Reading an antibody interface with YbgC, substitution by substitution

The starting design is an antibody Fv that sits across several strands and nearby loops of the acyl-CoA thioester hydrolase YbgC from Planctomycetota. All structures and binding effects here are computed estimates that experiments would have to confirm.

Target sequence: MLSEHSTELRVRYDECDPMGLVHHSNYLRYMEIARTELFRASGGNYRDLEASGLFVVVVRIECNYRQPAKYDDLLTIHVQIDRVTEAKIEQSYRVERDGLSLLTAKITLAVINSAGRPQRIPDSLR

Starting design: VH: QVQLQQWGAGLLKPSETLSLTCAVYGGSFIKYHYSWIRQPPGKGLEWIGEIYYKGTTNYNPSLKSRVTMSVDTSKNQFSLKVSSVTAADTAVYFCARLREFWKTIAVWGKGTTVTVSS VL: QSVLTQPPSASGTPGQRVSISCSGSSSNIGLEYVWWYQQLPGTAPKLLIFGDHKRPSGVPDRFSGSKSGTSASLAISGLRSEDEADYYCAAREENTEPVVFGTGTKVTVL

Co-folded model of the target and the binder:
Amino acid sequence: MLSEHSTELRVRYDECDPMGLVHHSNYLRYMEIARTELFRASGGNYRDLEASGLFVVVVRIECNYRQPAKYDDLLTIHVQIDRVTEAKIEQSYRVERDGLSLLTAKITLAVINSAGRPQRIPDSLR
Amino acid sequence: QVQLQQWGAGLLKPSETLSLTCAVYGGSFIKYHYSWIRQPPGKGLEWIGEIYYKGTTNYNPSLKSRVTMSVDTSKNQFSLKVSSVTAADTAVYFCARLREFWKTIAVWGKGTTVTVSS
Amino acid sequence: QSVLTQPPSASGTPGQRVSISCSGSSSNIGLEYVWWYQQLPGTAPKLLIFGDHKRPSGVPDRFSGSKSGTSASLAISGLRSEDEADYYCAAREENTEPVVFGTGTKVTVL
């Protein structure tokens, strides 16, 4: 499992308010894209994991909003795995535009089965 | 593995402009932040500022009025200028490349000693 | 204006554990990650700890970092003569994100 990854994405019109500023909730989607690409870059595939009966879920998100992103900005989303315990994955994020930090975040993930019961973090996510 | 090589004039007179250049070898220049840090003789580290490969800068507020940084992407180089130098600017000057996720100063050049004569 | 305050010196004998404190504020260590540098005499600093507690490849696990509130700590367990060096903490300030270094700690191995 790679310990870090960077993903670029372009802010779309429908992600913004009438002044062209990204609604704060859309940063959560940007970070989800980044951790999905981290797993893909590590040789993983969430669809295969889910077919095996394991589902990654968010337990906690903490965000620091510094400056807004705007329509048509090219964002770089950095994700890093801080720690993997038996039951949790702790990750940190930074969203940037042209090298300027717009947001930092910490996200805690867990794995559940199809019955919603907590599972040990599988080796493919370690 | 990434290596940084730095050069520039090491002896200046008061009021001159300090000019240093740093080149990046063995790794990518683009999509990184770069920094300059100085250390006066027998003293601690002082951050001068940083520059993104596209040119966005962030300078130490105490030095901002005298500091200019630039990049030359075609040469994989970034540069520092400090205007109106005095004896207080005597130090070893280091260039560095950041680890992008955490914006942590990670890979350091070997340093260039700059002395401002009295 | 912010300064990260470290003790000017620390010492121990081989095999002992030495801890170095780094005191900051809510605008730096309280909100931002802490990293640490080792500077051997006559050399450039070397990144020792980043992300509060993570070690770069090649840094021995006897070096560990921790953070609580507005303070951070570097611990050196199993102290060795080659650990005699200057140690600096660092963090960014909130808002303008300038880097602030600690005042530095000289570790002496007795």
């Amino acid at each position: 499992m790679l310990s870090e990854h960077s993903t670029e994405l372009r802010v779309r019109y429908d992600e913004c308010d009438p002044m062209g500023l990204v609604h704060h909730s859309n940063y959560l989607r940007y970070m989800e894209i980044a951790r999905t690409e981290l797993f893909r870059a590590s040789g993983g595939n969430y669809r295969d994991l889910e077919a095996s009966g394991l589902f990654v879920v968010v337990v906690r998100i903490e965000c620091n909003y510094r400056q807004p992103a705007k329509y048509d900005d090219l964002l770089t989303i950095h994700v890093q795995i801080d720690r993997v315990t038996e039951a949790k994955i702790e990750q940190s994020y930074r969203v940037e535009r042209d090298g300027l930090s717009l947001l930092t975040a910490k996200i805690t993930l867990a794995v559940i089965n199809s019955a919603g019961r907590p599972q040990r973090i599988p080796d493919s996510l370690r | 593995q990434v290596q940084l090589q730095q050069w520039g004039a090491g002896l200046l007179k008061p009021s001159e402009t300090l000019s240093l250049t740093c080149a990046v070898y063995g790794g990518s220049f683009i999509k990184y932040h770069y920094s300059w840090i100085r250390q006066p003789p027998g003293k601690g580290l002082e951050w001068i500022g940083e520059i993104y490969y596209k040119g966005t800068t962030n300078y130490n507020p105490s030095l901002k009025s005298r500091v200019t940084m630039s990049v030359d992407t075609s040469k994989n180089q970034f540069s520092l200028k400090v205007s109106s130098v005095t004896a207080a600017d005597t130090a070893v000057y280091f260039c560095a490349r950041l680890r992008e996720f955490w914006k942590t100063i990670a890979v350091w050049g070997k340093g260039t000693t700059v002395t401002v004569s009295s | 204006q912010s300064v990260l305050t470290q003790p000017p010196s620390a010492s121990g004998t081989p095999g002992q554990r030495v801890s170095i404190s780094c005191s900051g504020s809510s605008s730096n260590i309280g909100l931002e990650y802490v990293w640490w540098y080792q500077q051997l005499p006559g050399t450039a600093p070397k990144l020792l700890i980043f992300g509060d507690h993570k070690r770069p490849s090649g840094v021995p696990d006897r070096f560990s970092g921790s953070k609580s509130g507005t303070s951070a700590s570097l611990a050196i367990s199993g102290l060795r003569s080659e650990d005699e060096a200057d140690y600096y903490c660092a963090a960014r300030e909130e808002n303008t994100e300038p880097v602030v270094f600690g005042t530095g700690t000289k570790v002496t191995v007795l």

Numbering runs sequentially along each chain. Antibody residues carry VH or VL, and all others belong to the target. VH CDR-H3 lies against H78, Q80 and R94, while CDR-H1 and CDR-H2 meet the loop at D98 and G99. VL reaches R66, I81, D82 and S92. Each mutant is made from the incumbent, the best design so far, and compared with it.

Q: What does VH K31->Y + VL Y33->Q do?

A: Predicted affinity is lower. The original residues form a salt bridge with E8 and a hydrogen bond to S92, respectively. Either could matter, but the mutant cannot be placed reliably on the target.

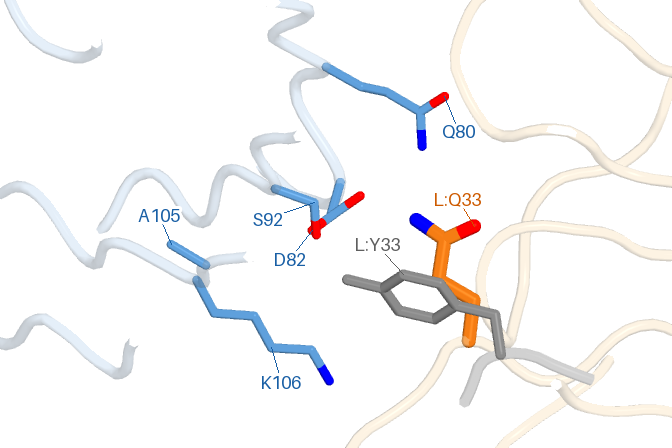
VL Y33->Q near Q80, D82 and S92, with the old side chain gray, the new one orange and target residues blue. In every panel, a dashed line is a polar contact in that particular model; the discussion ignores those that don't recur across predictions.

Q: How does VH Y52->L fare?

A: It has lower predicted affinity. Tyrosine rests against D98 and G99, and a flat ring may suit that loop better than branched leucine, whose position is uncertain.

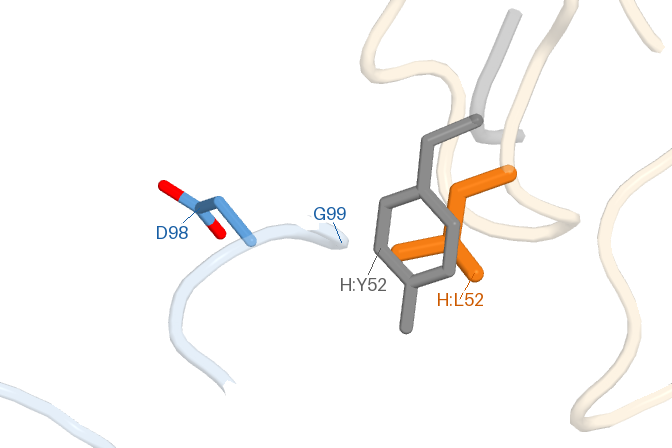
VH Y52->L beside D98 and G99.

Q: What about VH T56->R?

A: Predicted affinity comes out lower. Threonine hydrogen-bonds to the D98 backbone, a close approach that long arginine may struggle to reproduce. The new contacts are unresolved.

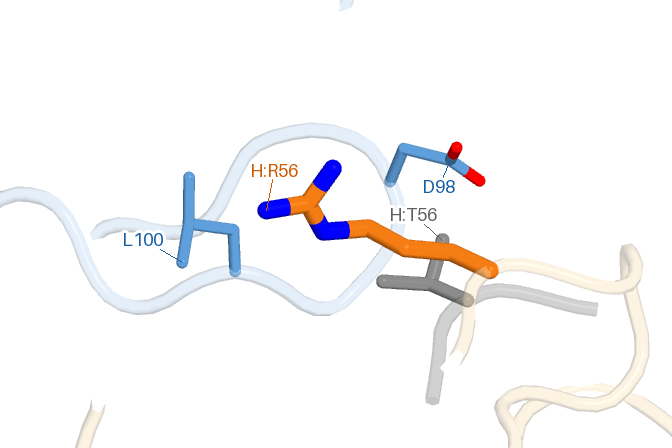
VH T56->R near D98 and L100.

Q: What happens with VH E100->L + VL E97->Y?

A: The pair lowers predicted affinity, leaving no dependable binding geometry. It removes a negative charge close to E96, but also the salt bridges from VL E97 to R66 and R94. That loss may outweigh any relief from repulsion.

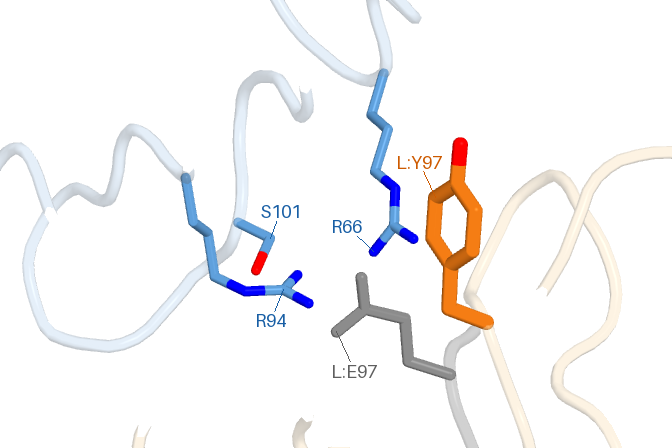
VL E97->Y with R66, R94 and S101.

Q: And VH Y52->K + VH K103->Q?

A: Predicted affinity is lower. The ring against D98 and G99 goes, as does the lysine lying along R94. With the mutant's placement unclear, their effects cannot be separated.

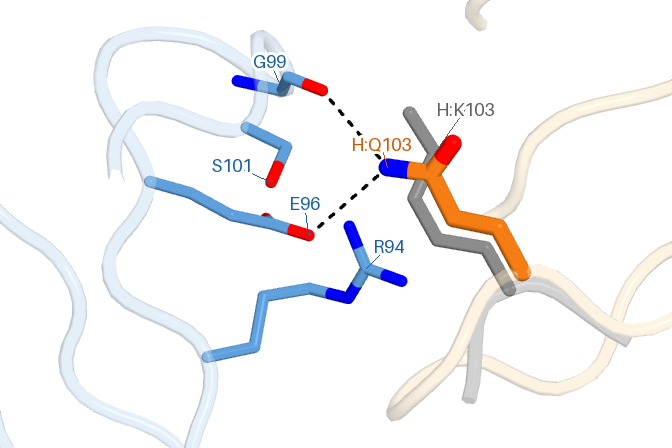
VH K103->Q near R94 and E96.

Q: How does VH Y52->A + VL K54->D compare?

A: Its predicted affinity is lower. Alanine offers little to cover the loop, and aspartate cannot donate lysine's hydrogen bonds to the I81 and D82 backbone. Both explanations are inferences, since the modelled complex is uncertain.

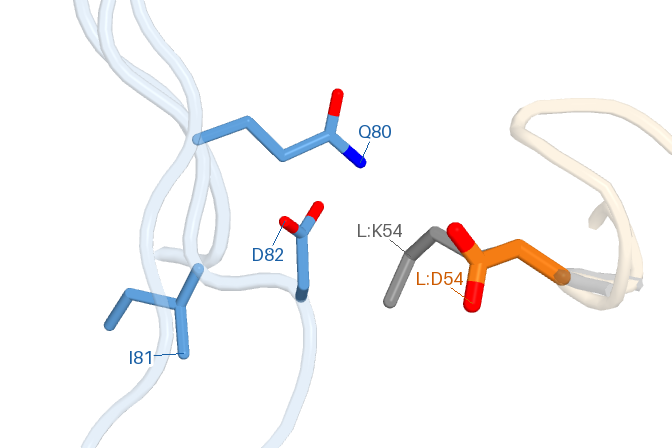
VL K54->D laid onto the earlier design's pose, near Q80, I81 and D82.

Q: What follows from VH Y52->N + VL F50->S?

A: The result is lower predicted affinity, without a trustworthy pose. Asparagine lacks the ring that covers D98 and G99. Framework residue VL F50 has no consistent target contact, though it might support the binding loops.

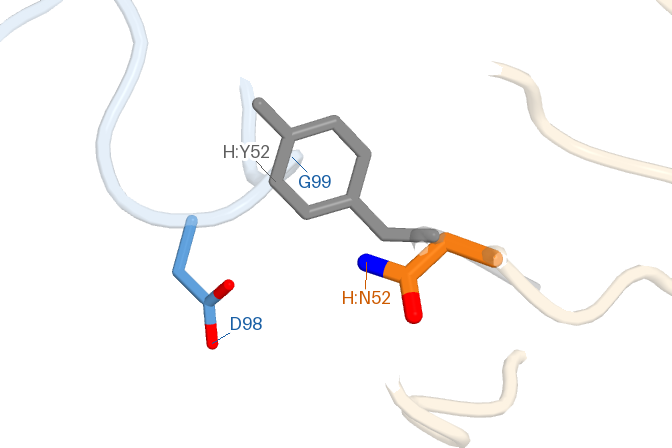
VH Y52->N beside D98 and G99.

Q: What does VL K54->W do?

A: It lowers predicted affinity. Flexible lysine reaches the backbone of I81 and D82, which bulky tryptophan may be unable to do. Its placement is unresolved, and the starting design remains the incumbent.

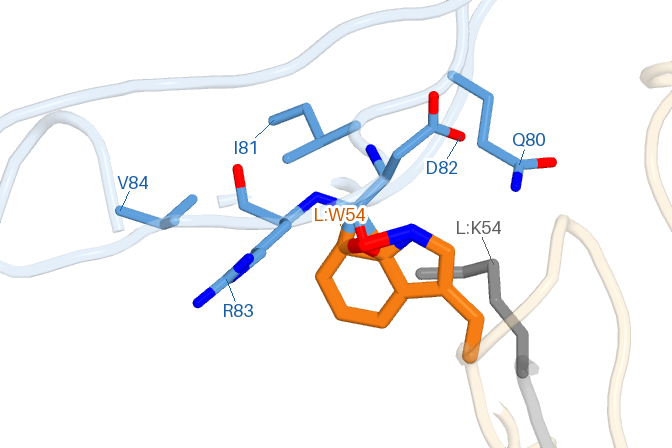
VL K54->W beside the stretch from Q80 to V84.

Q: How does VH R99->K fare?

A: Predicted affinity is about the same, so the incumbent stays. Lysine loses arginine's salt bridge with E4, and the hydrogen bonds from VH W102 to Q80 and VL K54 to I81 also disappear. The contacts do not explain why this costs so little.

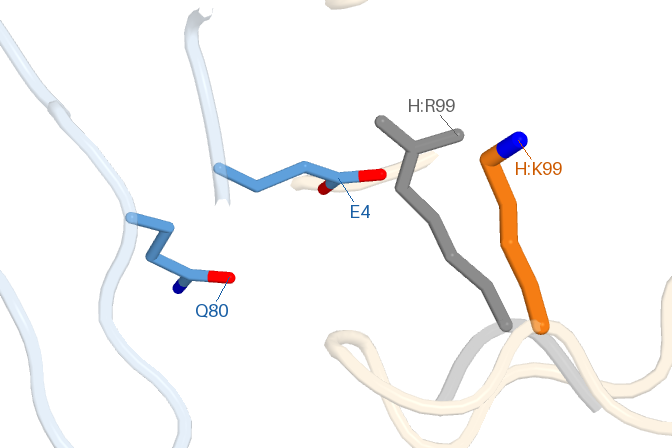
VH R99->K with E4 and Q80.

Q: What happens with VH F101->V + VH W102->M?

A: Predicted affinity is much higher, and this mutant becomes the incumbent. Previously, phenylalanine touches H78 and Q80, while tryptophan rests on Q80 and hydrogen-bonds to it. Now valine meets E4 and H78, and methionine extends across Q80, S92 and Y93. The backbones of VH E100 and VH V101 gain hydrogen bonds to R94, which loses its salt bridge with VL E97. Smaller side chains may let the loop settle closer to the strands, though the credit belongs to the pair.

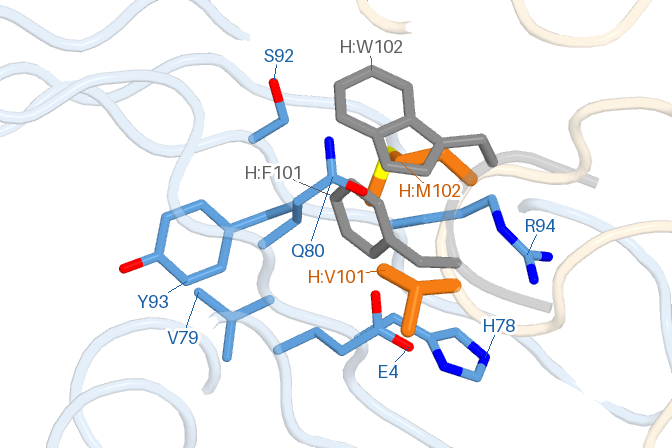
VH F101->V + VH W102->M among E4, H78, Q80, S92, Y93 and R94.

Q: What about VL Y33->F?

A: This gives higher predicted affinity and is carried forward. In the incumbent, tyrosine hydrogen-bonds to D82 and S92 and touches S92 and K106. Phenylalanine lies against D82 and S92, while VL H53 gains a hydrogen bond to the D82 backbone. Removing the hydroxyl may allow a better local fit.

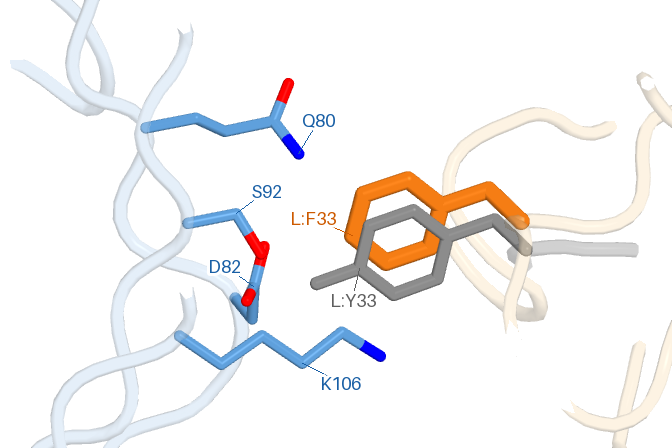
VL Y33->F near D82, S92 and K106.

Q: How does VH E100->N + VL K54->T compare?

A: Predicted affinity is much lower. Asparagine keeps glutamate's contact with H78 and backbone hydrogen bond to R94, but threonine loses lysine's hold on I81 and D82. VH M102 also leaves Q80 and S92, despite gains elsewhere such as a bond from VH Y52 to E96. The VL substitution is a plausible cause, though it is not isolated.

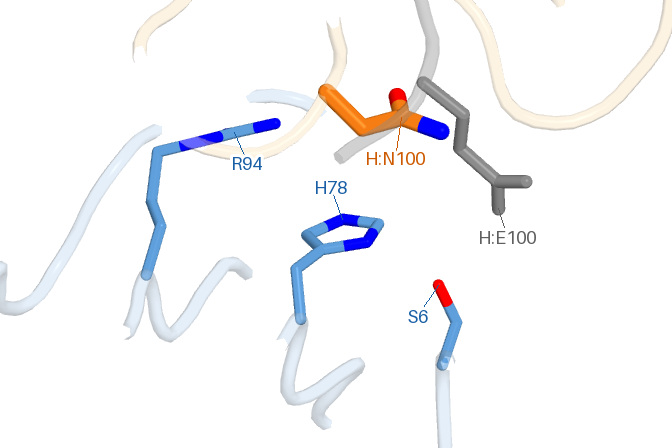
VH E100->N with S6, H78 and R94.

Q: And VH E100->S?

A: Predicted affinity is essentially unchanged, and the incumbent stands. Serine gives up the H78 contact but keeps the backbone bond to R94, which needs no particular side chain. The salt bridge from VH K31 to E8, absent in the incumbent, returns.

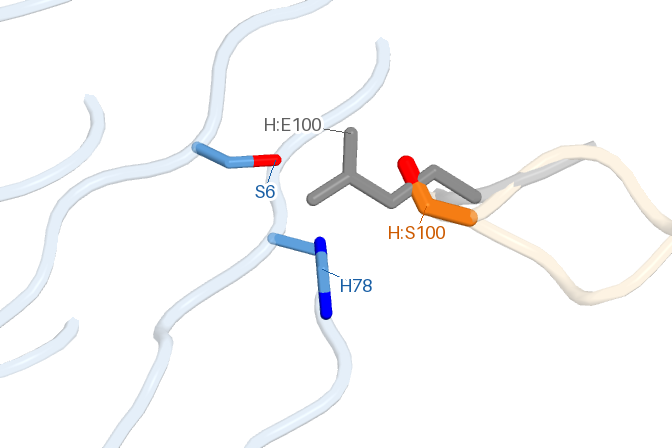
VH E100->S near S6 and H78.

Q: What does VH V101->F + VH K103->Q do?

A: It leaves predicted affinity much lower. Phenylalanine spreads onto H5 and S6, and VH positions 100 and 101 lose their backbone bonds to R94. Glutamine removes a positive charge near R94 and hydrogen-bonds to E96, and VL E97 regains its R94 salt bridge, but these apparently do not compensate.

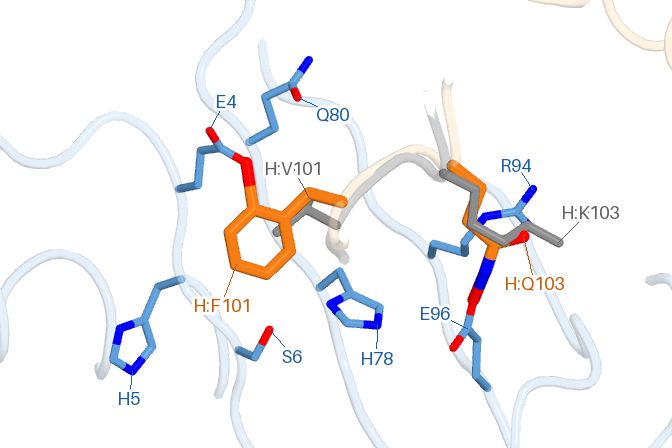
VH V101->F + VH K103->Q among E4, H5, S6, H78, R94 and E96.

Q: What happens with VH E100->S + VH V101->F?

A: Again, predicted affinity is much lower. Serine behaves as it does alone, where it is neutral, so the evidence points to phenylalanine. The ring adds contacts with H5, S6, V79 and Q80, but valine's backbone bond to R94 is gone. Extra bulk here probably displaces the main chain.

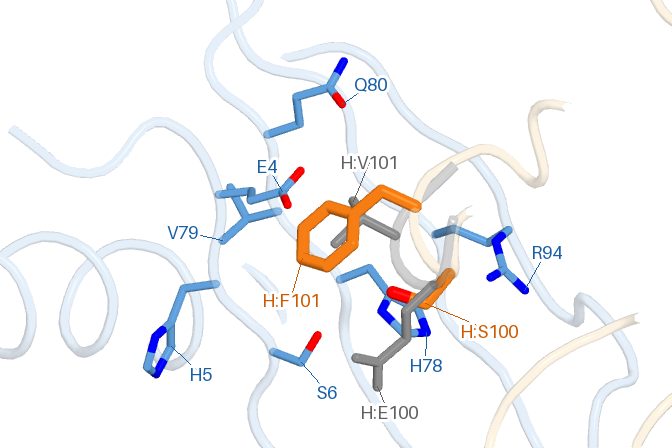
VH E100->S + VH V101->F among E4, H5, S6, H78, Q80 and R94.

Q: How does VL N95->D fare?

A: Predicted affinity holds roughly level, and the substitution is not kept. A backbone hydrogen bond to R66 gives way to a glancing contact, and the added negative charge forms no salt bridge with that arginine.

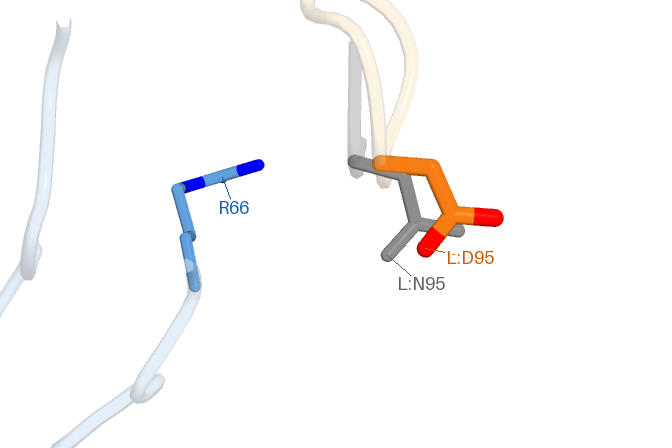
VL N95->D beside R66.

Q: What about VH E100->R + VL L31->A?

A: Predicted affinity is higher, making this the incumbent. Arginine preserves the H78 contact and backbone bond to R94, alanine drops leucine's faint contact with K106, and VH K31 pairs with E8 again. Positive charge may suit this acid-rich face, but neither substitution is tested alone, and the contacts do not clearly explain the gain.

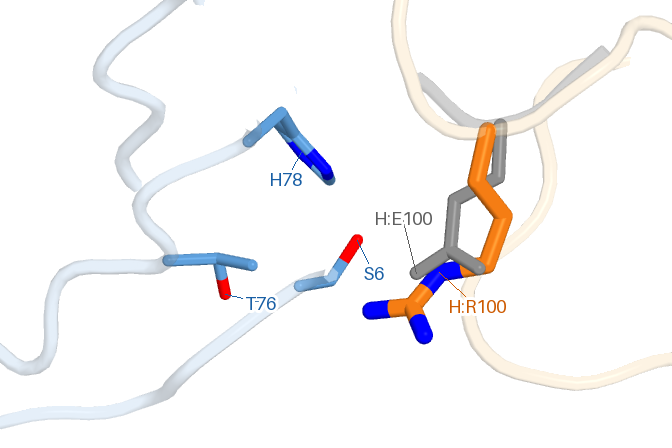
VH E100->R near S6, T76 and H78.

This last mutant is the best overall, with much higher predicted affinity than the start and a confidently modelled interface. It carries VH E100->R + VH F101->V + VH W102->M + VL L31->A + VL Y33->F.

Final design: VH: QVQLQQWGAGLLKPSETLSLTCAVYGGSFIKYHYSWIRQPPGKGLEWIGEIYYKGTTNYNPSLKSRVTMSVDTSKNQFSLKVSSVTAADTAVYFCARLRRVMKTIAVWGKGTTVTVSS VL: QSVLTQPPSASGTPGQRVSISCSGSSSNIGAEFVWWYQQLPGTAPKLLIFGDHKRPSGVPDRFSGSKSGTSASLAISGLRSEDEADYYCAAREENTEPVVFGTGTKVTVL

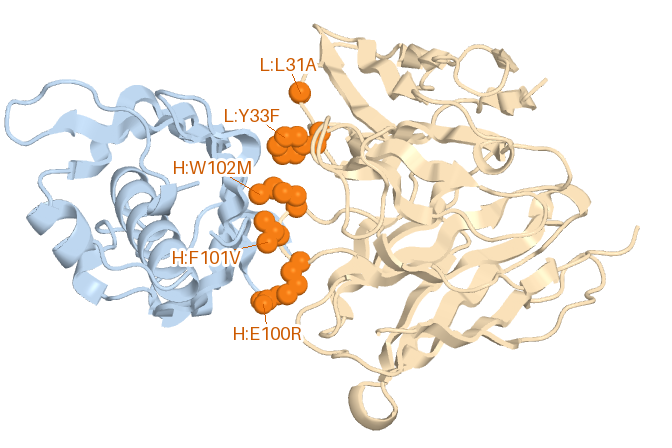
The final complex, with the target pale blue, the antibody pale orange and side chains that differ from the start as orange spheres.

Against this target, the predictions favor a CDR-H3 whose backbone hydrogen-bonds to R94, with compact valine at VH 101 against H78, paired with flexible methionine at VH 102 across Q80, S92 and Y93. VH 100 is more permissive, accommodating glutamate, serine or arginine. At VL 33, they prefer phenylalanine to tyrosine against D82 and S92.

Around that center, the predictions favor keeping tyrosine at VH 52 and threonine at VH 56 on the D98 loop, lysine at VL 54 by the I81 backbone, and complementary charges such as VH K31 with E8 and VL E97 with R66, although those charges are only changed alongside other substitutions. They argue against bulky replacements at backbone contacts, particularly phenylalanine at VH 101, arginine at VH 56 and tryptophan at VL 54.